User: A lone tryptophan sits on the sheet of my target, small ribosomal subunit protein bS6 from Chloroflexota. How does this 71-residue minibinder meet the protein?

Target: MLIKYEIVCIVSGEFSEKEVKDVESNLVTTLSSNDAQSPLTKIWGKRTLAYPINKNDEGYYIQANFEMSQDKIKNVDEALRFDQKIIRYLIVKDDLFGRVPVKRKKKEAAVES

Starting binder: SFFEGESSSEPARELFEMIERLIKERGSQALIELLDDHIARMNRMIYENDKEKLRRTLRSYYDRFMRLAAQ

Expert: Its first helix lays Phe16 against target Tyr61 and Leu90, while its second sets Ile46 against target Ile73 and Ile91. All structures and binding changes here are computed rather than measured. Each variant alters the working design, the best binder so far.

User: Do Phe16Arg and Glu48Lys weaken or strengthen its grip?

Expert: They are predicted to weaken it greatly, leaving no reliable pose. Arginine brings charge to the hydrophobic contact with target Tyr61 and Leu90. Binder Glu48 bonds to target Lys93 through backbone, and lysine would put like charges nearby. Either could be responsible.

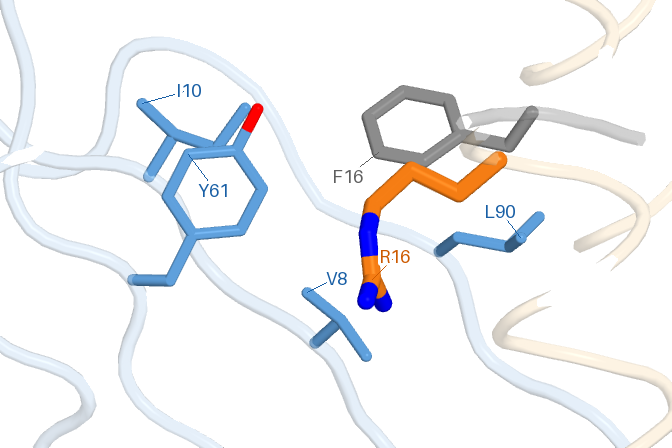
Phe16Arg beside target Tyr61 and Leu90, with the old side chain gray, the new one orange and target residues blue. Throughout, dashed lines are the polar contacts of just the one model drawn; some don't hold up in repeat predictions, and the text doesn't count them.

User: Predict the effect of Phe16Tyr with Leu54Phe on complex formation.

Expert: It is predicted to be strongly disfavoured, with no dependable pose. Tyrosine's hydroxyl may be costly to bury near target Leu90, or phenylalanine may crowd binder position 54, where leucine only grazes target Lys93.

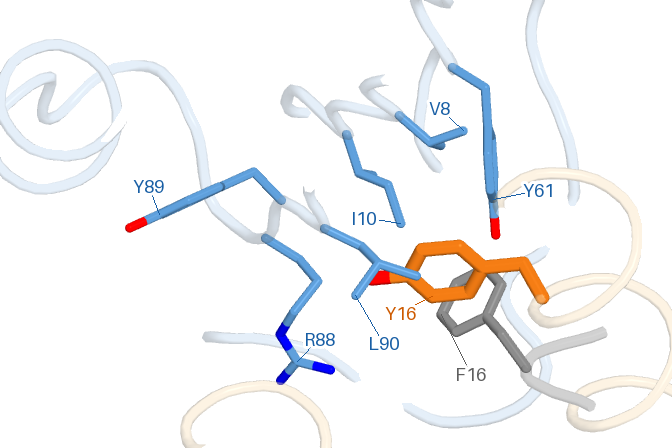
Phe16Tyr with target Val8, Ile10, Tyr61 and Leu90.

User: If we swap in Ser8Leu and Arg55Thr, does the binder hold on differently?

Expert: Yes, its modelled hold loosens. Leucine cannot make binder Ser8's hydrogen bond to the backbone of target Asp95, and threonine gives up Arg55's faint contact with the target's tail. The binder shifts, and its Phe16 leaves target Leu90.

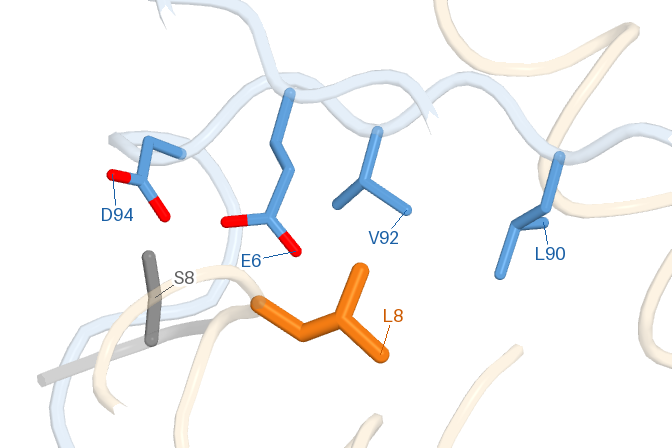
Ser8Leu near target Val92 and Asp94, with the old binder laid onto the new pose.

User: Suppose the working design acquires Arg13Gln and Tyr47Thr. Which way does binding move?

Expert: Sharply downward in the prediction, with no settled pose. Glutamine lacks the charge for Arg13's salt bridge to target Glu6. Threonine is probably too short to replace Tyr47, which rests on target Lys74 and hydrogen-bonds to target Asp77.

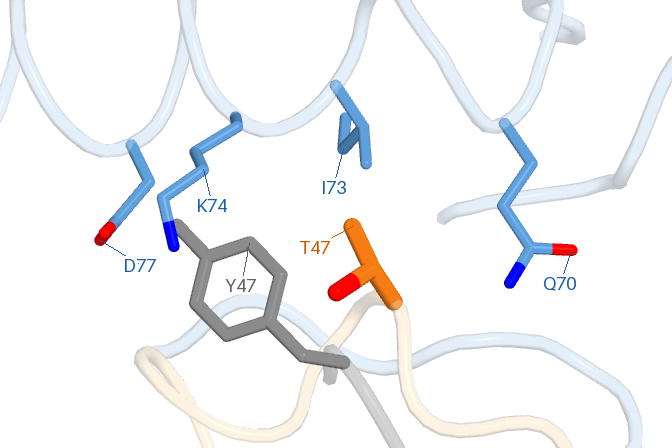
Tyr47Thr with target Gln70, Lys74 and Asp77.

User: Should Tyr47Trp with Leu54Val be avoided?

Expert: Yes, predicted binding drops steeply, and no convincing complex emerges. Tryptophan is bulkier and lacks the hydroxyl suited to target Asp77. Valine, a poor helix former, might also unsettle the binder's third helix.

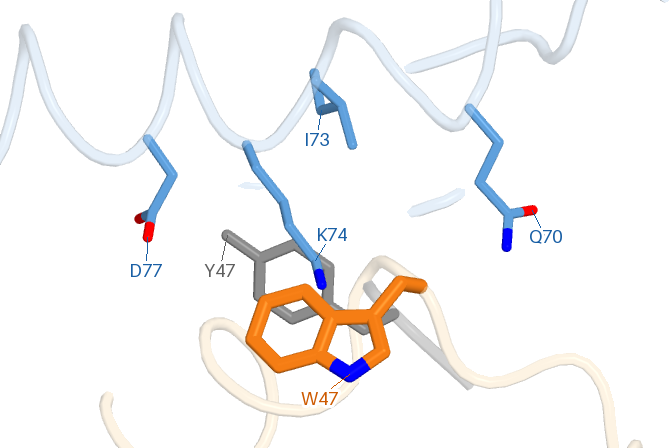
Tyr47Trp with target Ile73, Lys74 and Asp77.

User: Is binding gained or reduced with Ile46Met and Arg55Leu?

Expert: Greatly reduced, the model predicts, and the pose is uncertain. Binder Ile46 fits against target Ile73, Asp77 and Ile91, a niche that may not suit a longer, flexible methionine. Losing Arg55's light touch on the target's tail could also matter.

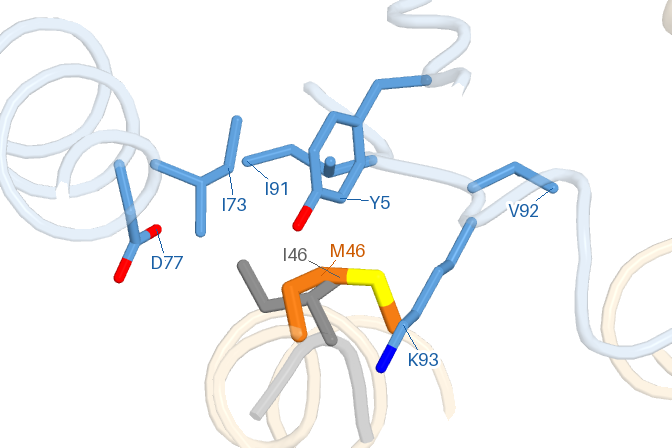
Ile46Met among target Ile73, Asp77 and Ile91.

User: Do Ser7Glu and Glu20Gly loosen or tighten the grip?

Expert: They loosen the predicted grip severely, leaving no trustworthy pose. Glycine removes Glu20's packing on target Ala50 and hydrogen bond to target Tyr61, and may destabilize the helix. The new glutamate could also repel target Asp94, which binder Ser7 brushes.

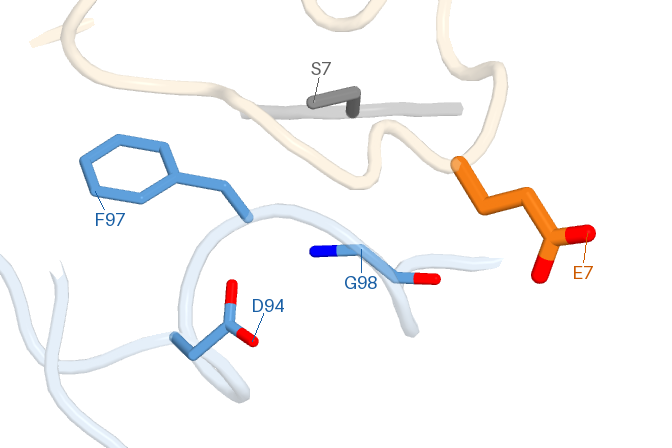
Ser7Glu near target Asp94, Phe97 and Gly98.

User: What do Lys51Leu and Arg55Leu do to complex formation?

Expert: They are predicted to disfavour it heavily, with no clear pose. The original side chains only skim the target's tail around Phe97, so the contacts do not explain so large a loss.

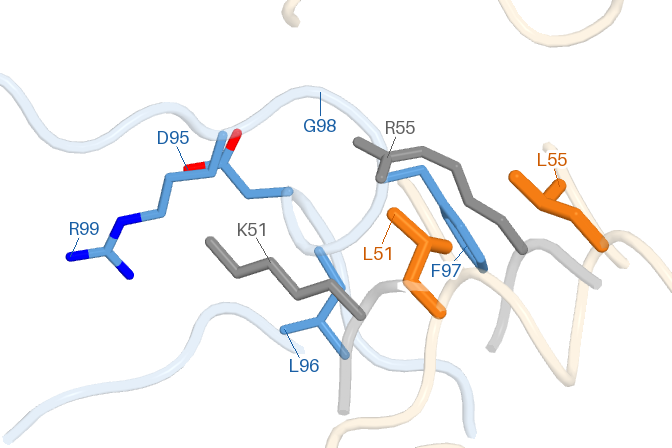
Lys51Leu and Arg55Leu, laid onto the earlier design's pose, near target Asp95, Phe97 and Arg99.

User: With Met42Trp and Asn43Leu, is the hold any different?

Expert: Yes, it is expected to be far weaker, and the binder finds no reliable placement. Leucine cannot reproduce Asn43's hydrogen bonds to the backbone of target Tyr89 and Ile91. Tryptophan may also be too large where Met42 meets target Leu90 and Val92.

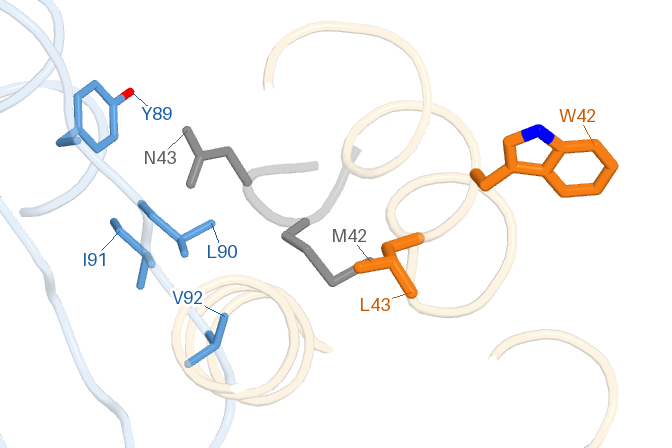
Asn43Leu and Met42Trp, laid onto the earlier design's pose, along target Tyr89 to Val92.

User: Where would binding move with Lys51Ser and Arg55Trp?

Expert: Downward, by the prediction. Tryptophan packs against target Arg99, Val100 and Pro101, while serine makes no lasting contact. The binder shifts and its Arg13 loses the salt bridge to target Glu6, which may outweigh the new packing.

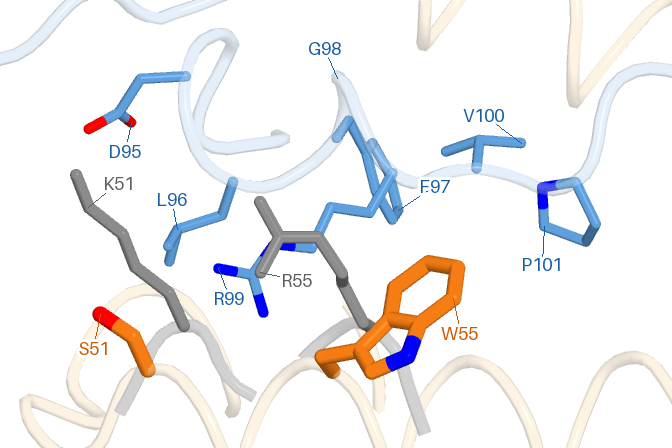
Arg55Trp and Lys51Ser along target Asp95 to Pro101.

User: Should I avoid Ser9Ala with Lys51Asn?

Expert: Yes, computed binding falls sharply for this pair. Alanine gives up Ser9's packing on target Asp94, while asparagine settles on target Leu96. The pose moves, breaking binder Arg13's salt bridge and binder Ile46's backbone hydrogen bond to target Lys93.

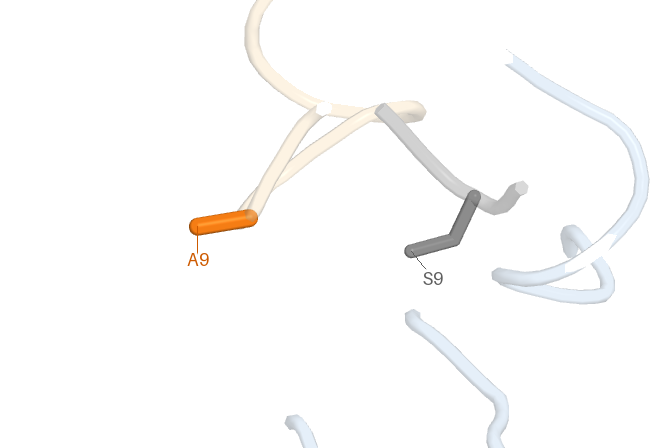
Ser9Ala, with the old binder laid onto the new pose.

User: Is binding gained or reduced with Ser7Asn and Glu17Leu?

Expert: Gained, by a large predicted margin, and this becomes the working design. Binder Glu17 hardly reaches target Arg47, whereas leucine packs against that lone target tryptophan, Trp44. Binder position 7 stays peripheral, so covering the aromatic ring is the likelier cause, though neither substitution is tested alone.

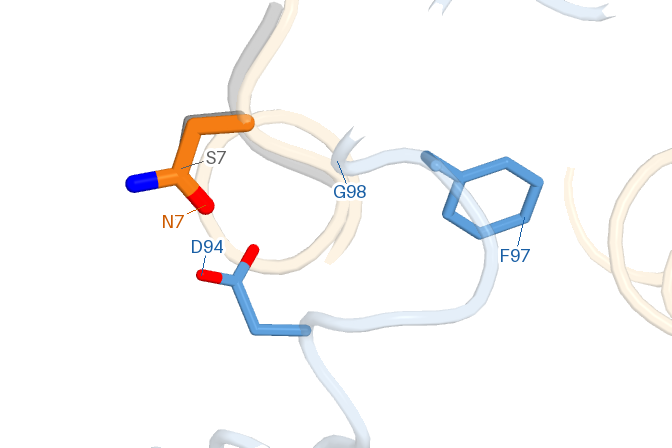
Ser7Asn near target Asp94, Phe97 and Gly98.

User: Do Glu6Arg and Ser8Arg weaken or strengthen the grip?

Expert: Neither; the modelled grip is essentially unchanged, and the pair is not kept. Binder position 6 loses a glancing contact with target Arg99, and position 8 only skims the tail around target Asp94 before and after.

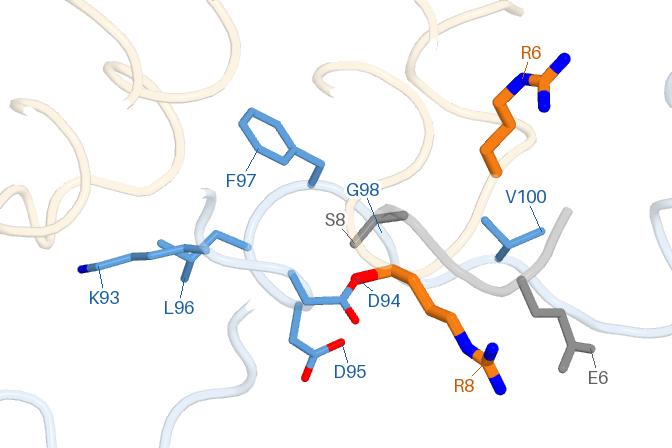
Ser8Arg and Glu6Arg near target Asp94, Phe97 and Val100.

User: Predict how Asn7Arg with Phe16Met affects complex formation.

Expert: It is predicted to be favoured, and both substitutions carry forward. Methionine packs on target Val8 in place of the ring's contacts with target Tyr61 and Leu90, while arginine finds no steady partner. A flexible, nonpolar side chain may suit this patch, though its effect is not isolated.

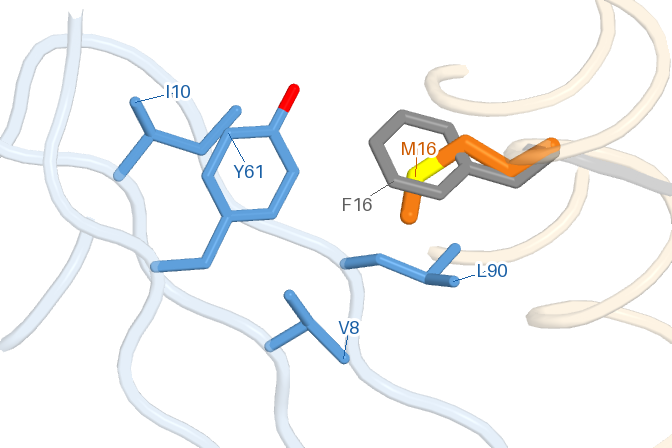
Phe16Met among target Val8, Ile10, Tyr61 and Leu90.

User: If we swap in Glu6Lys and Ser9Ala, does the hold change?

Expert: Yes, the predicted hold improves, and both join the working design. Binder Ser9 has no stable contact at this point, but alanine nestles against target Glu6, Val92 and Asp94. The lysine only brushes the tail, while binder Arg7 now engages target Lys4 and Asp94. Ser9Ala fares badly alongside Lys51Asn, so its context appears to matter.

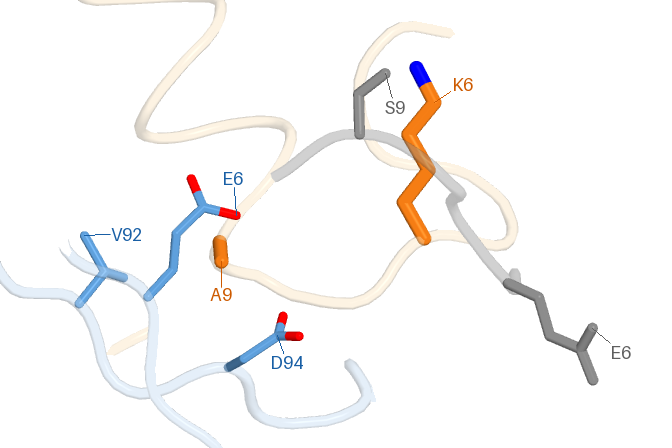
Ser9Ala and Glu6Lys near target Glu6, Val92 and Asp94, with the old binder laid onto the new pose.

User: If the working design acquires Arg13Phe and Leu17Tyr, which way does binding go?

Expert: Downward, the model suggests. Phenylalanine packs across the sheet, including target Val8, Leu90 and Val92, but forfeits the salt bridge to target Glu6. Tyrosine lies against target Tyr61, and neither position still covers target Trp44. The new packing apparently fails to compensate.

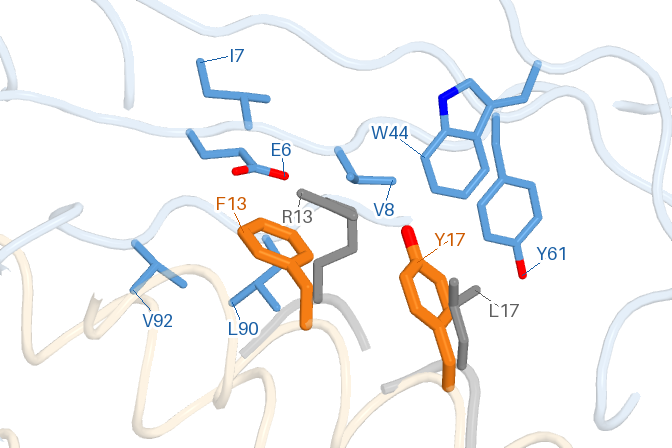
Arg13Phe and Leu17Tyr with target Glu6, Val8, Trp44 and Tyr61.

User: Should Phe3Val with Tyr47Glu be avoided?

Expert: Yes, expected binding drops. Valine loses Phe3's packing on target Phe97. Glutamate loses Tyr47's packing on target Lys74 and hydrogen bond to target Asp77, whose negative charge may repel it.

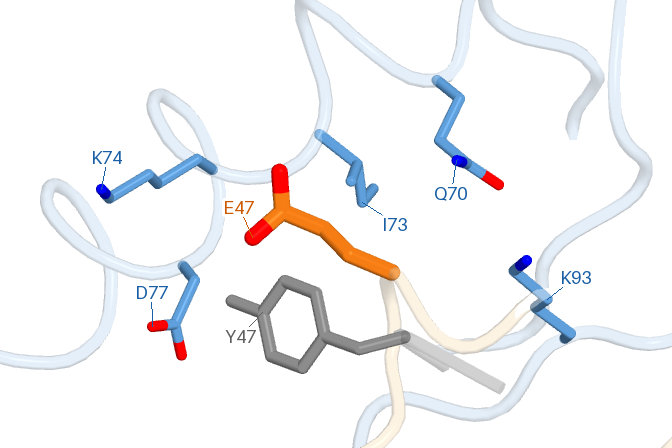
Tyr47Glu near target Gln70, Lys74 and Asp77.

User: Is binding gained or reduced with Ile23Phe and Ile46Tyr?

Expert: Much reduced in the model, with no credible pose. Binder Ile23 rests on target Ala50, and binder Ile46 fits among target Ile73, Asp77, Ile91 and Val92. Aromatic rings may overfill either space.

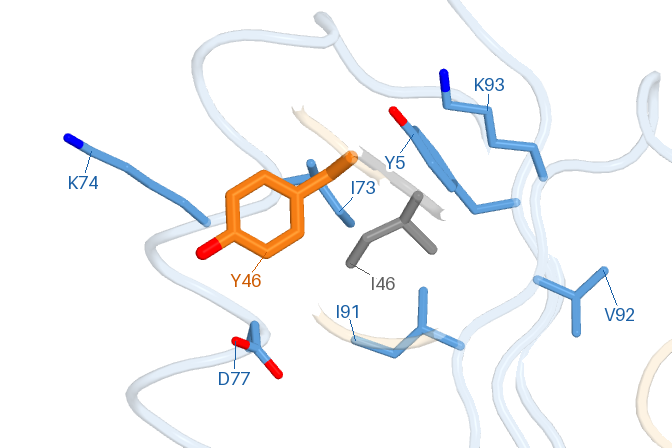
Ile46Tyr among target Ile73, Asp77, Ile91 and Val92.

User: Do Arg13Ala and Asn49Asp weaken or strengthen the grip?

Expert: They are predicted to weaken it greatly. Aspartate keeps the hydrogen bond to target Gln70, but alanine loses the salt bridge to target Glu6 and the packing on target Trp44, making it the likelier cause. The pose shifts, and binder Phe3 and Arg7 lose contacts too.

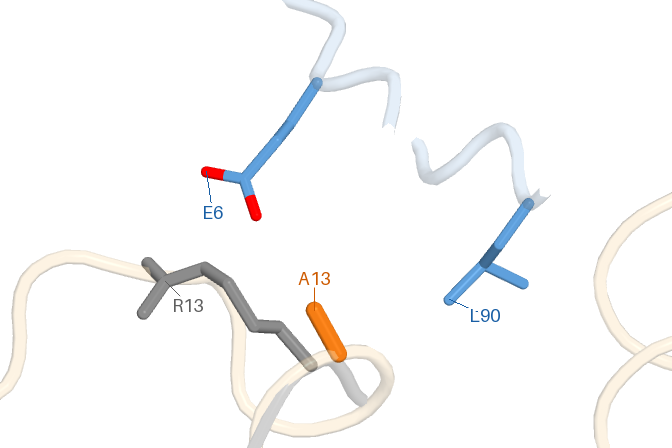
Arg13Ala near target Glu6 and Leu90, with the old binder laid onto the new pose.

User: Which design ranks best overall?

Expert: The one carrying Glu6Lys, Ser7Arg, Ser9Ala, Phe16Met and Glu17Leu relative to the start, which it far exceeds in predicted binding.

Its sequence: SFFEGKRSAEPARELMLMIERLIKERGSQALIELLDDHIARMNRMIYENDKEKLRRTLRSYYDRFMRLAAQ

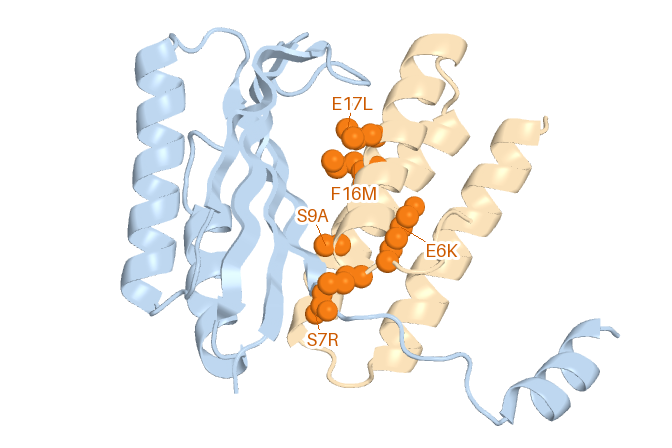
The final complex, with the target pale blue, the binder pale orange and side chains that differ from the start as orange spheres.

User: What does this target want from a binder?

Expert: Substitutions come in pairs here, so single-position preferences are inferences. On the binder's first helix, the predictions favour a small Ala9 against target Val92, a nonpolar Met16 on target Val8 and Leu90, and Leu17 on target Trp44. Polar anchors accompany them: binder Arg13 pairs with target Glu6, and binder Glu20 bonds to target Tyr61. Binder Phe3, Arg7 and Ser8 hold the target's tail.

On the second helix, they favour keeping Asn43 for the target's strand backbone, a branched Ile46 against target Ile73 and Ile91, and Tyr47 for its hydrogen bond to target Asp77. Binder Asp36 also pairs with target Arg88, though no variant tests it.

The predictions argue against polar groups at binder position 16, longer or bulkier side chains at 42 and 46, replacing the binder's Lys51 or Arg55, and trading its Arg13 salt bridge for extra packing.